# Refining a minibinder against an archaeal histone domain

The target was an archaeal transcription factor CBF/NF-Y/archaeal histone domain-containing protein, with this sequence: MAKKKTTKPTSKSASKKAKEKVSSPEFIAKAPIRRLMRNHGADLVAENAVLGLINYLEEWGAKVTKNAMDIVKKEKRKRISAADIKAGASM

The starting design was a 64-residue minibinder: SESAADQLLDILEEVAAILLEFGMKNEQAGVEKVKEKYPDNPDLIEVAKGMSKVIKKALKKQAS

A model of the two together, with the target as the first chain:
């Protein structure tokens, strides 16, 4: 009788790039976002929901920063205040 | 389902506002302000550090 050997080599898949194509933003990590969503009552947290929130935050953050800086520059100030941020978020 | 994402989004937008107001020259000062408003939330702090880098990159692009 022949013995069947199940040998599964441990292979480090080079296809981890496929997950990165869904575009991890450069700075905001997925794991803490996923945990925050769960802690706020989202029992089922889809991967695309995590990435969607991160993408929104990075786009929104950059946009508000630009708009607030434009306001501060026009008024010849160096510091952003809460009012500048609110104005920059509102367009 | 409830507005769990909306609630968290409000918090994260507030965090970004704090980082912009207090962390432009000193990232740690912004993070400390976040800790004051949202104590005992290490995941939020990790996100705040990432958001601070988004802001810093956007500021560099504006200056260049």
């Amino acid at each position: 009788m022949a013995k069947k050997k199940t040998t599964k080599p441990t292979s480090k898949s080079a296809s981890k790039k496929a997950k990165e194509k869904v575009s991890s933003p450069e700075f905001i990590a997925k794991a803490p976002i996923r945990r925050l969503m769960r802690n706020h009552g989202a029992d089922l947290v889809a991967e695309n929901a995590v990435l969607g929130l991160i993408n929104y935050l990075e786009e929104w953050g950059a946009k508000v920063t630009k708009n607030a800086m434009d306001i501060v520059k026009k008024e010849k100030r160096k510091r952003i205040s809460a009012a500048d941020i609110k104005a920059g978020a509102s367009m | 389902s409830e507005s769990a994402a909306d609630q968290l989004l409000d918090i994260l937008e507030e965090v970004a506002a704090i980082l912009l107001e207090f962390g432009m020259k000193n990232e740690q000062a912004g993070v400390e302000k976040v800790k004051e408003k949202y104590p005992d939330n290490p995941d939020l702090i990790e996100v705040a550090k990432g958001m601070s880098k988004v802001i810093k990159k956007a500021l560099k692009k504006q200056a260049s």

The site was largely helical. Binder helix 1 lay against target residues including L36, H40, Y56, W60 and I85, and the following loop reached target I80. Binder helix 3 met target F27, P32, R35, T65 and M69. All structures and binding effects were computed rather than measured, and may be mistaken. Each candidate carried one binder edit, made on the best design so far and compared with it.

## Candidate 1: G50->L

G50->L was predicted to impair binding and was dropped. The helix 3 glycine had only grazed target F27 and I28, whereas leucine packed against target I28 and A29. This added packing did not explain the loss.

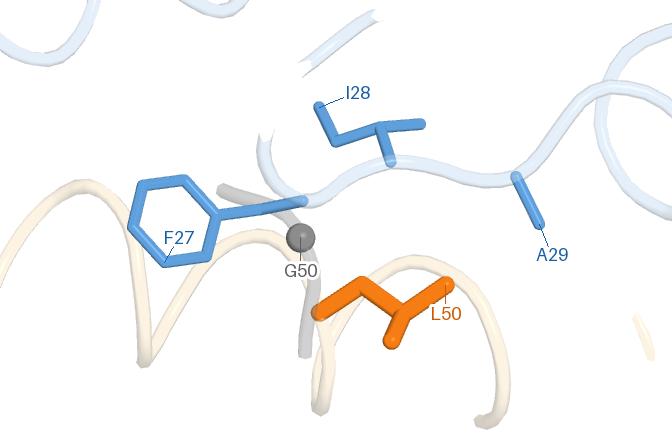
G50->L beside target F27, I28 and A29, with the old residue gray, the new one orange and the target's residues blue. Each close-up shows one of several predicted models, with close polar atoms joined by dashes; the text goes by what most predictions agree on, which may be fewer bonds.

## Candidate 2: M51->L

M51->L left predicted binding essentially unchanged, so methionine stayed. Both side chains reached from helix 3 to target I28, suggesting that either flexible methionine or branched leucine could supply this hydrophobic contact.

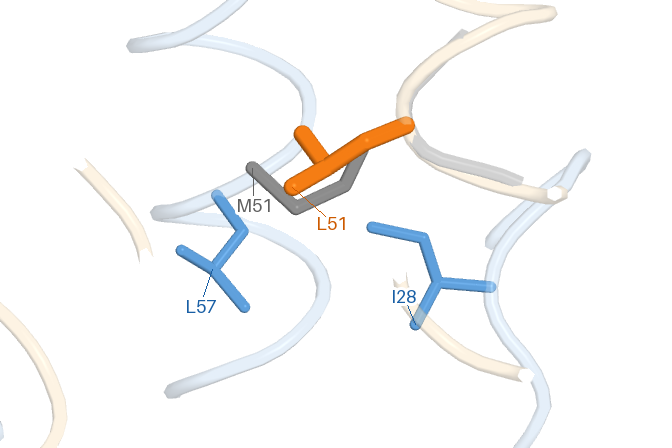
M51->L with target I28 and L57.

## Candidate 3: A58->Y

A58->Y ranked worse and was discarded. Like alanine, tyrosine rested on target A62 and T65, but farther along helix 3, binder L59 lost contact with target M69 and binder Q62 lost its hydrogen bond to target D70. The bulky ring may have displaced the helix end.

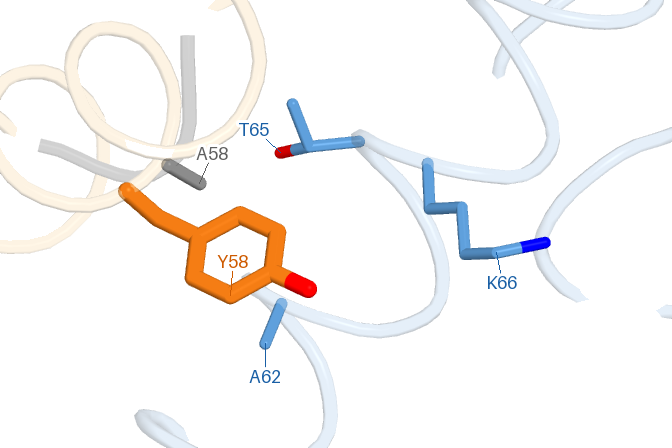
A58->Y near target A62, T65 and K66.

## Candidate 4: A17->W

With A17->W, predicted binding was reduced, and alanine was retained. This helix 1 position had touched target I85, and tryptophan extended its reach to target W60, K86 and A89. Despite the wider contact, the large ring may have been hard to accommodate.

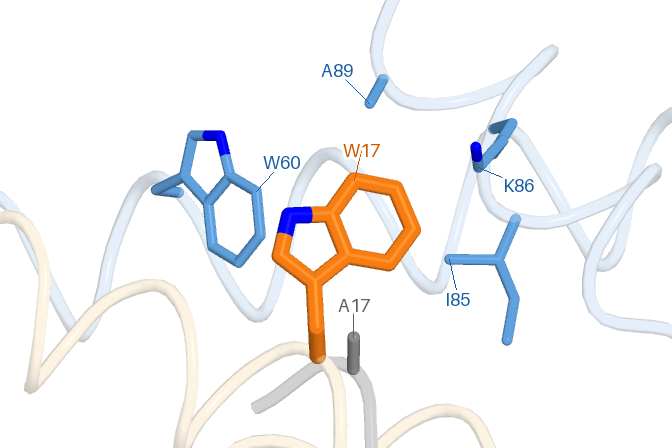
A17->W among target W60, I85, K86 and A89.

## Candidate 5: E13->K

E13->K was predicted to boost binding and was carried forward. In helix 1, glutamate had hydrogen-bonded to target Y56 and leaned on target W60. Lysine did both and also packed against that tyrosine. Its long hydrocarbon stem and positive tip plausibly suited the electron-rich aromatic rings better than a carboxylate did.

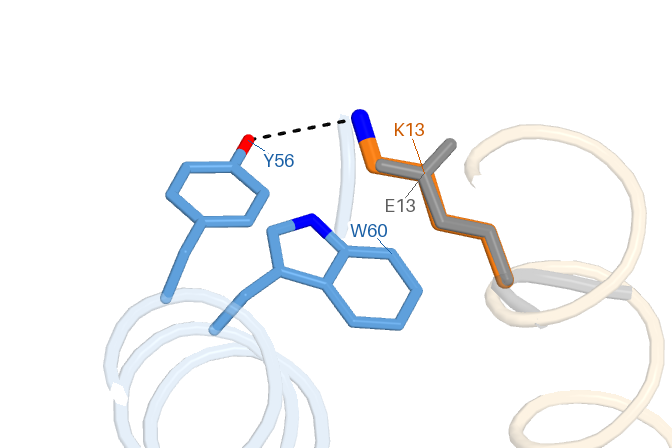
E13->K beside target Y56 and W60.

## Candidate 6: D43->F

D43->F ranked about the same and was not adopted. Phenylalanine preserved this helix 3 position's packing against target P32, R35 and L36, but gave up aspartate's salt bridge to the arginine. Its larger nonpolar surface may have offset the missing charge pair.

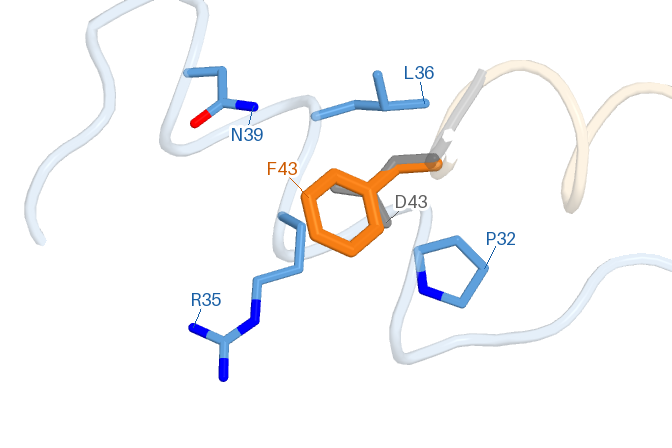
D43->F with target P32, R35, L36 and N39.

## Candidate 7: Q62->N

Q62->N improved predicted binding and joined K13 in the best design so far. Near the end of helix 3, glutamine had formed hydrogen bonds with target K66, D70 and K73. The shorter asparagine lost these, but still lay against target K66 and now met target M69. A closer fit may have outweighed the bonds, which often contribute little when exposed to water.

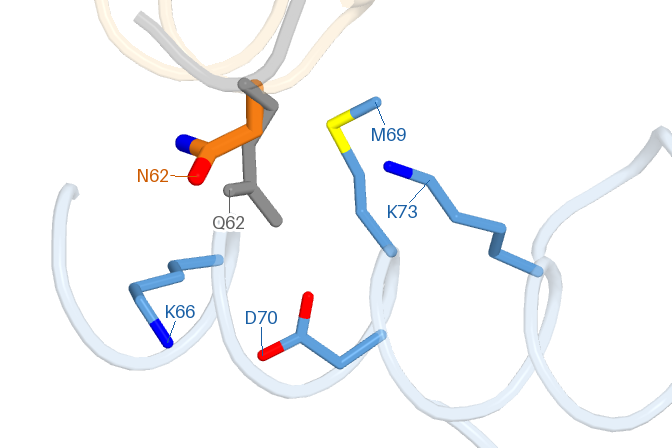
Q62->N near target K66, M69, D70 and K73.

## Candidate 8: L8->A

The L8->A candidate was expected to be a weaker binder and was set aside. From helix 1, leucine had spanned target L36, M37 and H40, while alanine reached only the first. Neighbouring binder residues gained contacts, but apparently could not replace the lost hydrophobic bulk.

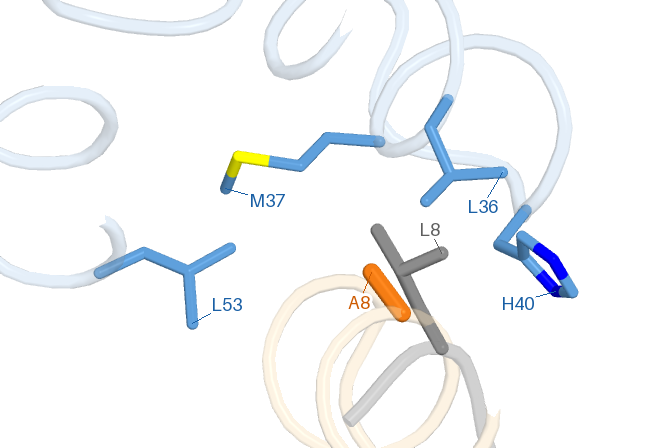
L8->A among target L36, M37, H40 and L53.

## Candidate 9: K53->M

Predicted binding was about the same after K53->M, so lysine remained. Either residue lay against target F27 from helix 3, suggesting that the ring needed a nonpolar stretch of side chain more than a charge.

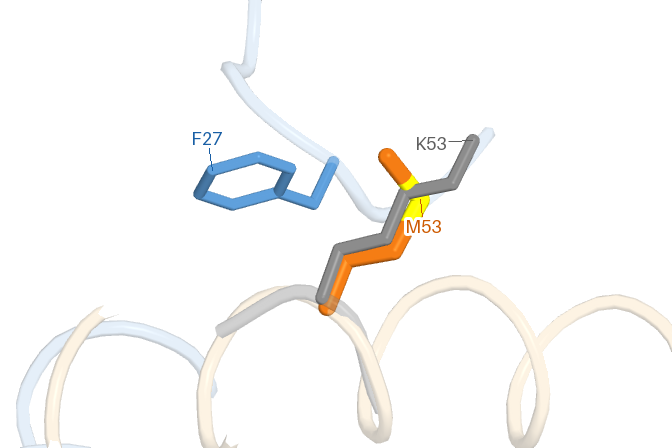
K53->M beside target F27.

## Candidate 10: A58->L

A58->L made no appreciable difference to the ranking and was not kept. Leucine covered target A62 and T65, as alanine had, while contacts elsewhere were both gained and lost. This helix 3 position apparently had room for a larger aliphatic group, although tyrosine had fared worse.

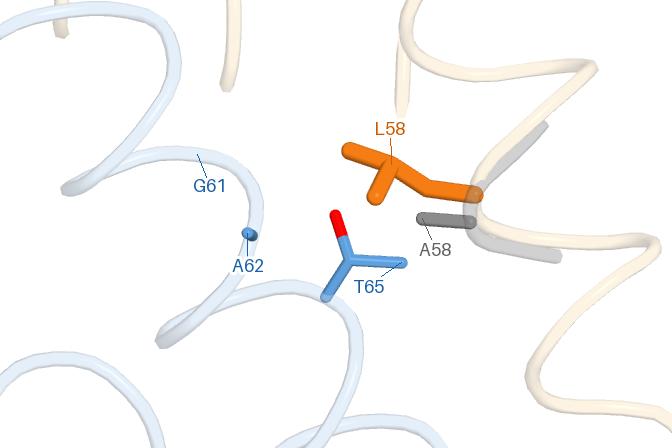
A58->L with target G61, A62 and T65.

## Candidate 11: L59->I

L59->I left predicted binding effectively unchanged, and leucine stayed. Leucine had touched target T65 and M69 from late in helix 3, whereas isoleucine met only the methionine. This position's contact with the threonine therefore seemed dispensable.

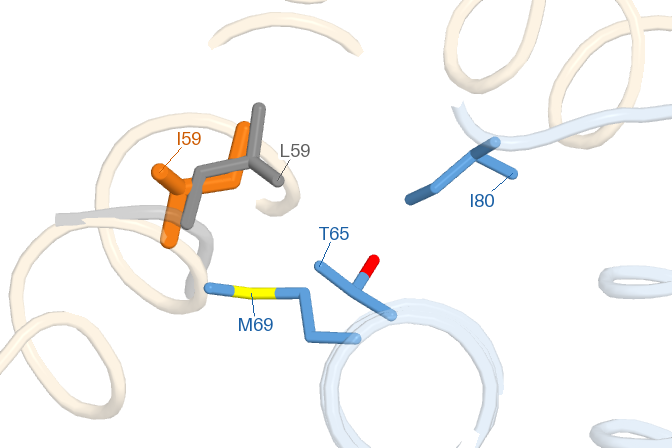
L59->I near target T65, M69 and I80.

## Candidate 12: V54->I

V54->I was predicted to diminish binding sharply and was rejected. The helix 3 valine had nestled against target F27, E58 and A62, and isoleucine exchanged the last of these for target I28. Binder K13 also lost its hold on target Y56, and binder M51 parted from target L57. One extra methylene in a tight space may have shifted the wider interface.

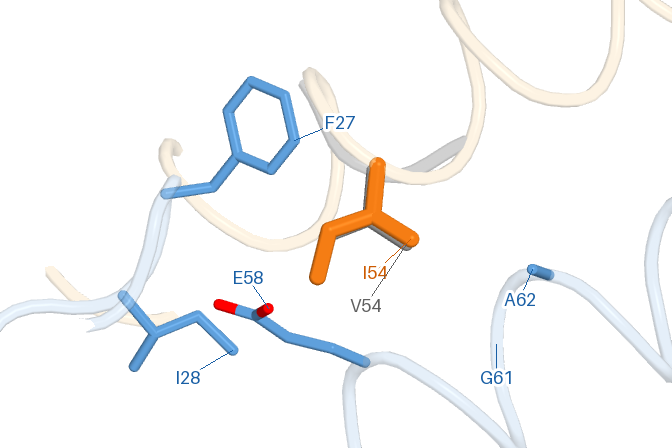
V54->I among target F27, I28, E58, G61 and A62.

## Candidate 13: A17->I

A17->I ranked worse, so alanine remained. In the best design so far, alanine only brushed target I85. Isoleucine packed against it, but binder L20 lost contact with target I80. Together with the tryptophan result, this suggested that helix 1 sat best with a small residue here.

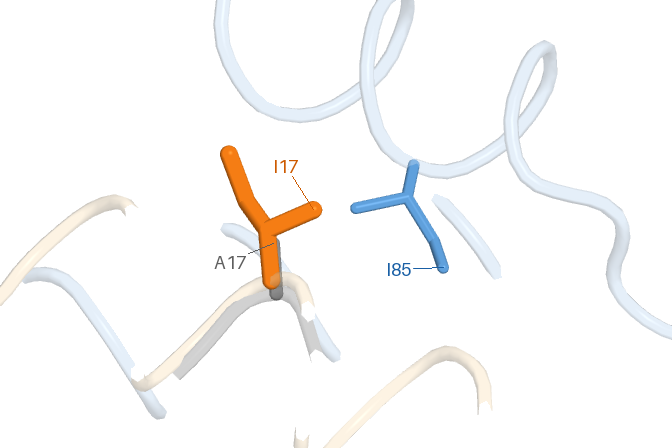
A17->I beside target I85.

## Candidate 14: L8->P

L8->P greatly reduced predicted binding and was discarded. Proline retained contact with target M37 and H40 but lost target L36. Like alanine, it removed hydrophobic bulk. It also lacked the backbone NH needed for helical hydrogen bonding, so strain in helix 1 may explain the heavier penalty.

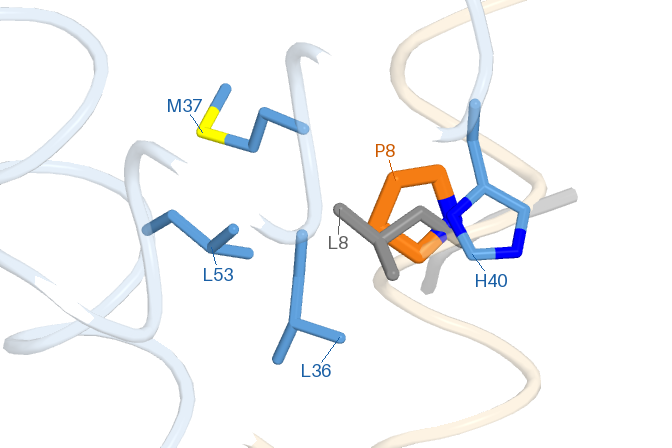
L8->P with target L36, M37, H40 and L53.

## Candidate 15: E21->S

E21->S was predicted to impair binding and was dropped. Near the end of helix 1, glutamate had rested on target A82, whereas serine merely skimmed target I80 and I85. With no salt bridge at stake, the loss probably reflected serine's shorter reach.

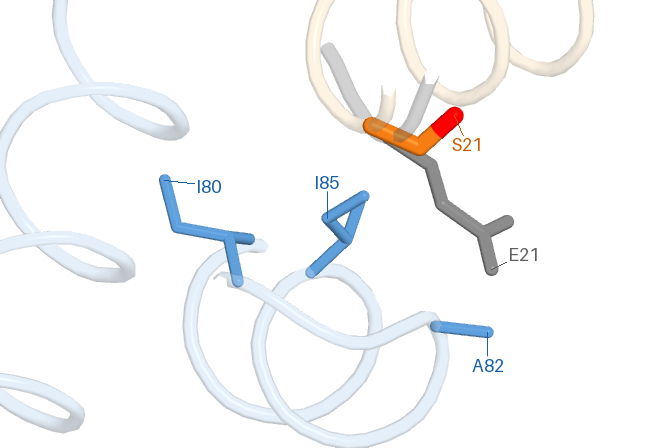
E21->S near target I80, A82 and I85.

## Candidate 16: M24->Q

The M24->Q candidate was expected to be a stronger binder, and the edit was kept. In the loop after helix 1, methionine had packed against target I80. Glutamine preserved that contact and added a hydrogen bond to the same residue's backbone. Offering an amide at a similar reach was the likely advantage.

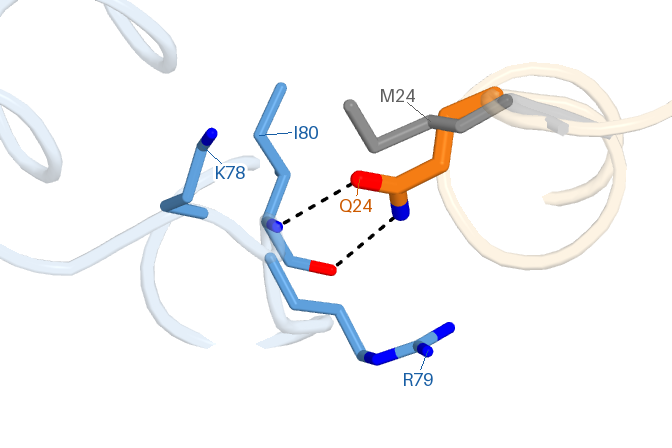
M24->Q beside target K78, R79 and I80.

## The final design and what the target favors

The best design overall combined E13->K + Q62->N + M24->Q. It ranked far better than the start, and its interface was predicted with confidence.

Its sequence was: SESAADQLLDILKEVAAILLEFGQKNEQAGVEKVKEKYPDNPDLIEVAKGMSKVIKKALKKNAS

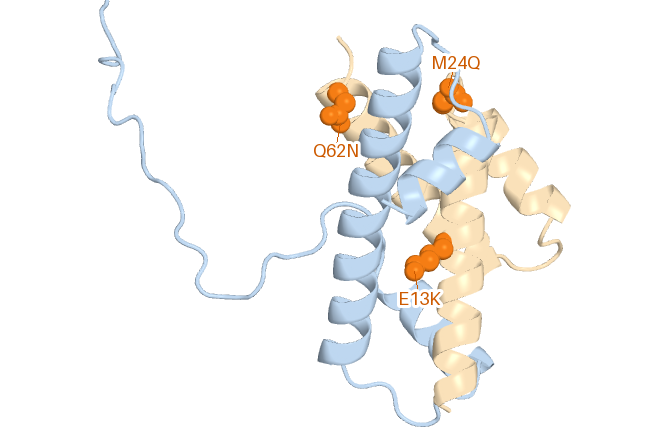
The whole final complex, with the target pale blue, the binder pale orange and the edited side chains K13, Q24 and N62 as orange spheres.

The predictions favored a closely fitted hydrophobic interface. Binder position 8 was best served by leucine against target L36, M37 and H40, and position 54 by valine against target F27, E58 and A62. Binder L12, L20 and V47 supplied further packing but were not varied.

Around this core, the predictions preferred polar side chains that could also pack: binder K13 beside target Y56 and W60, binder E21 on target A82, binder Q24 at the backbone of target I80, and binder N62 against target K66 and M69. Binder positions 43, 51, 53 and 59 tolerated the nonpolar replacements tried, without benefit.

The predictions argued against shortening binder L8 or E21, and against adding bulk at binder G50 or A17 or an aromatic ring at A58. Most of all, they disfavored proline at binder position 8 and even the small step from valine to isoleucine at position 54.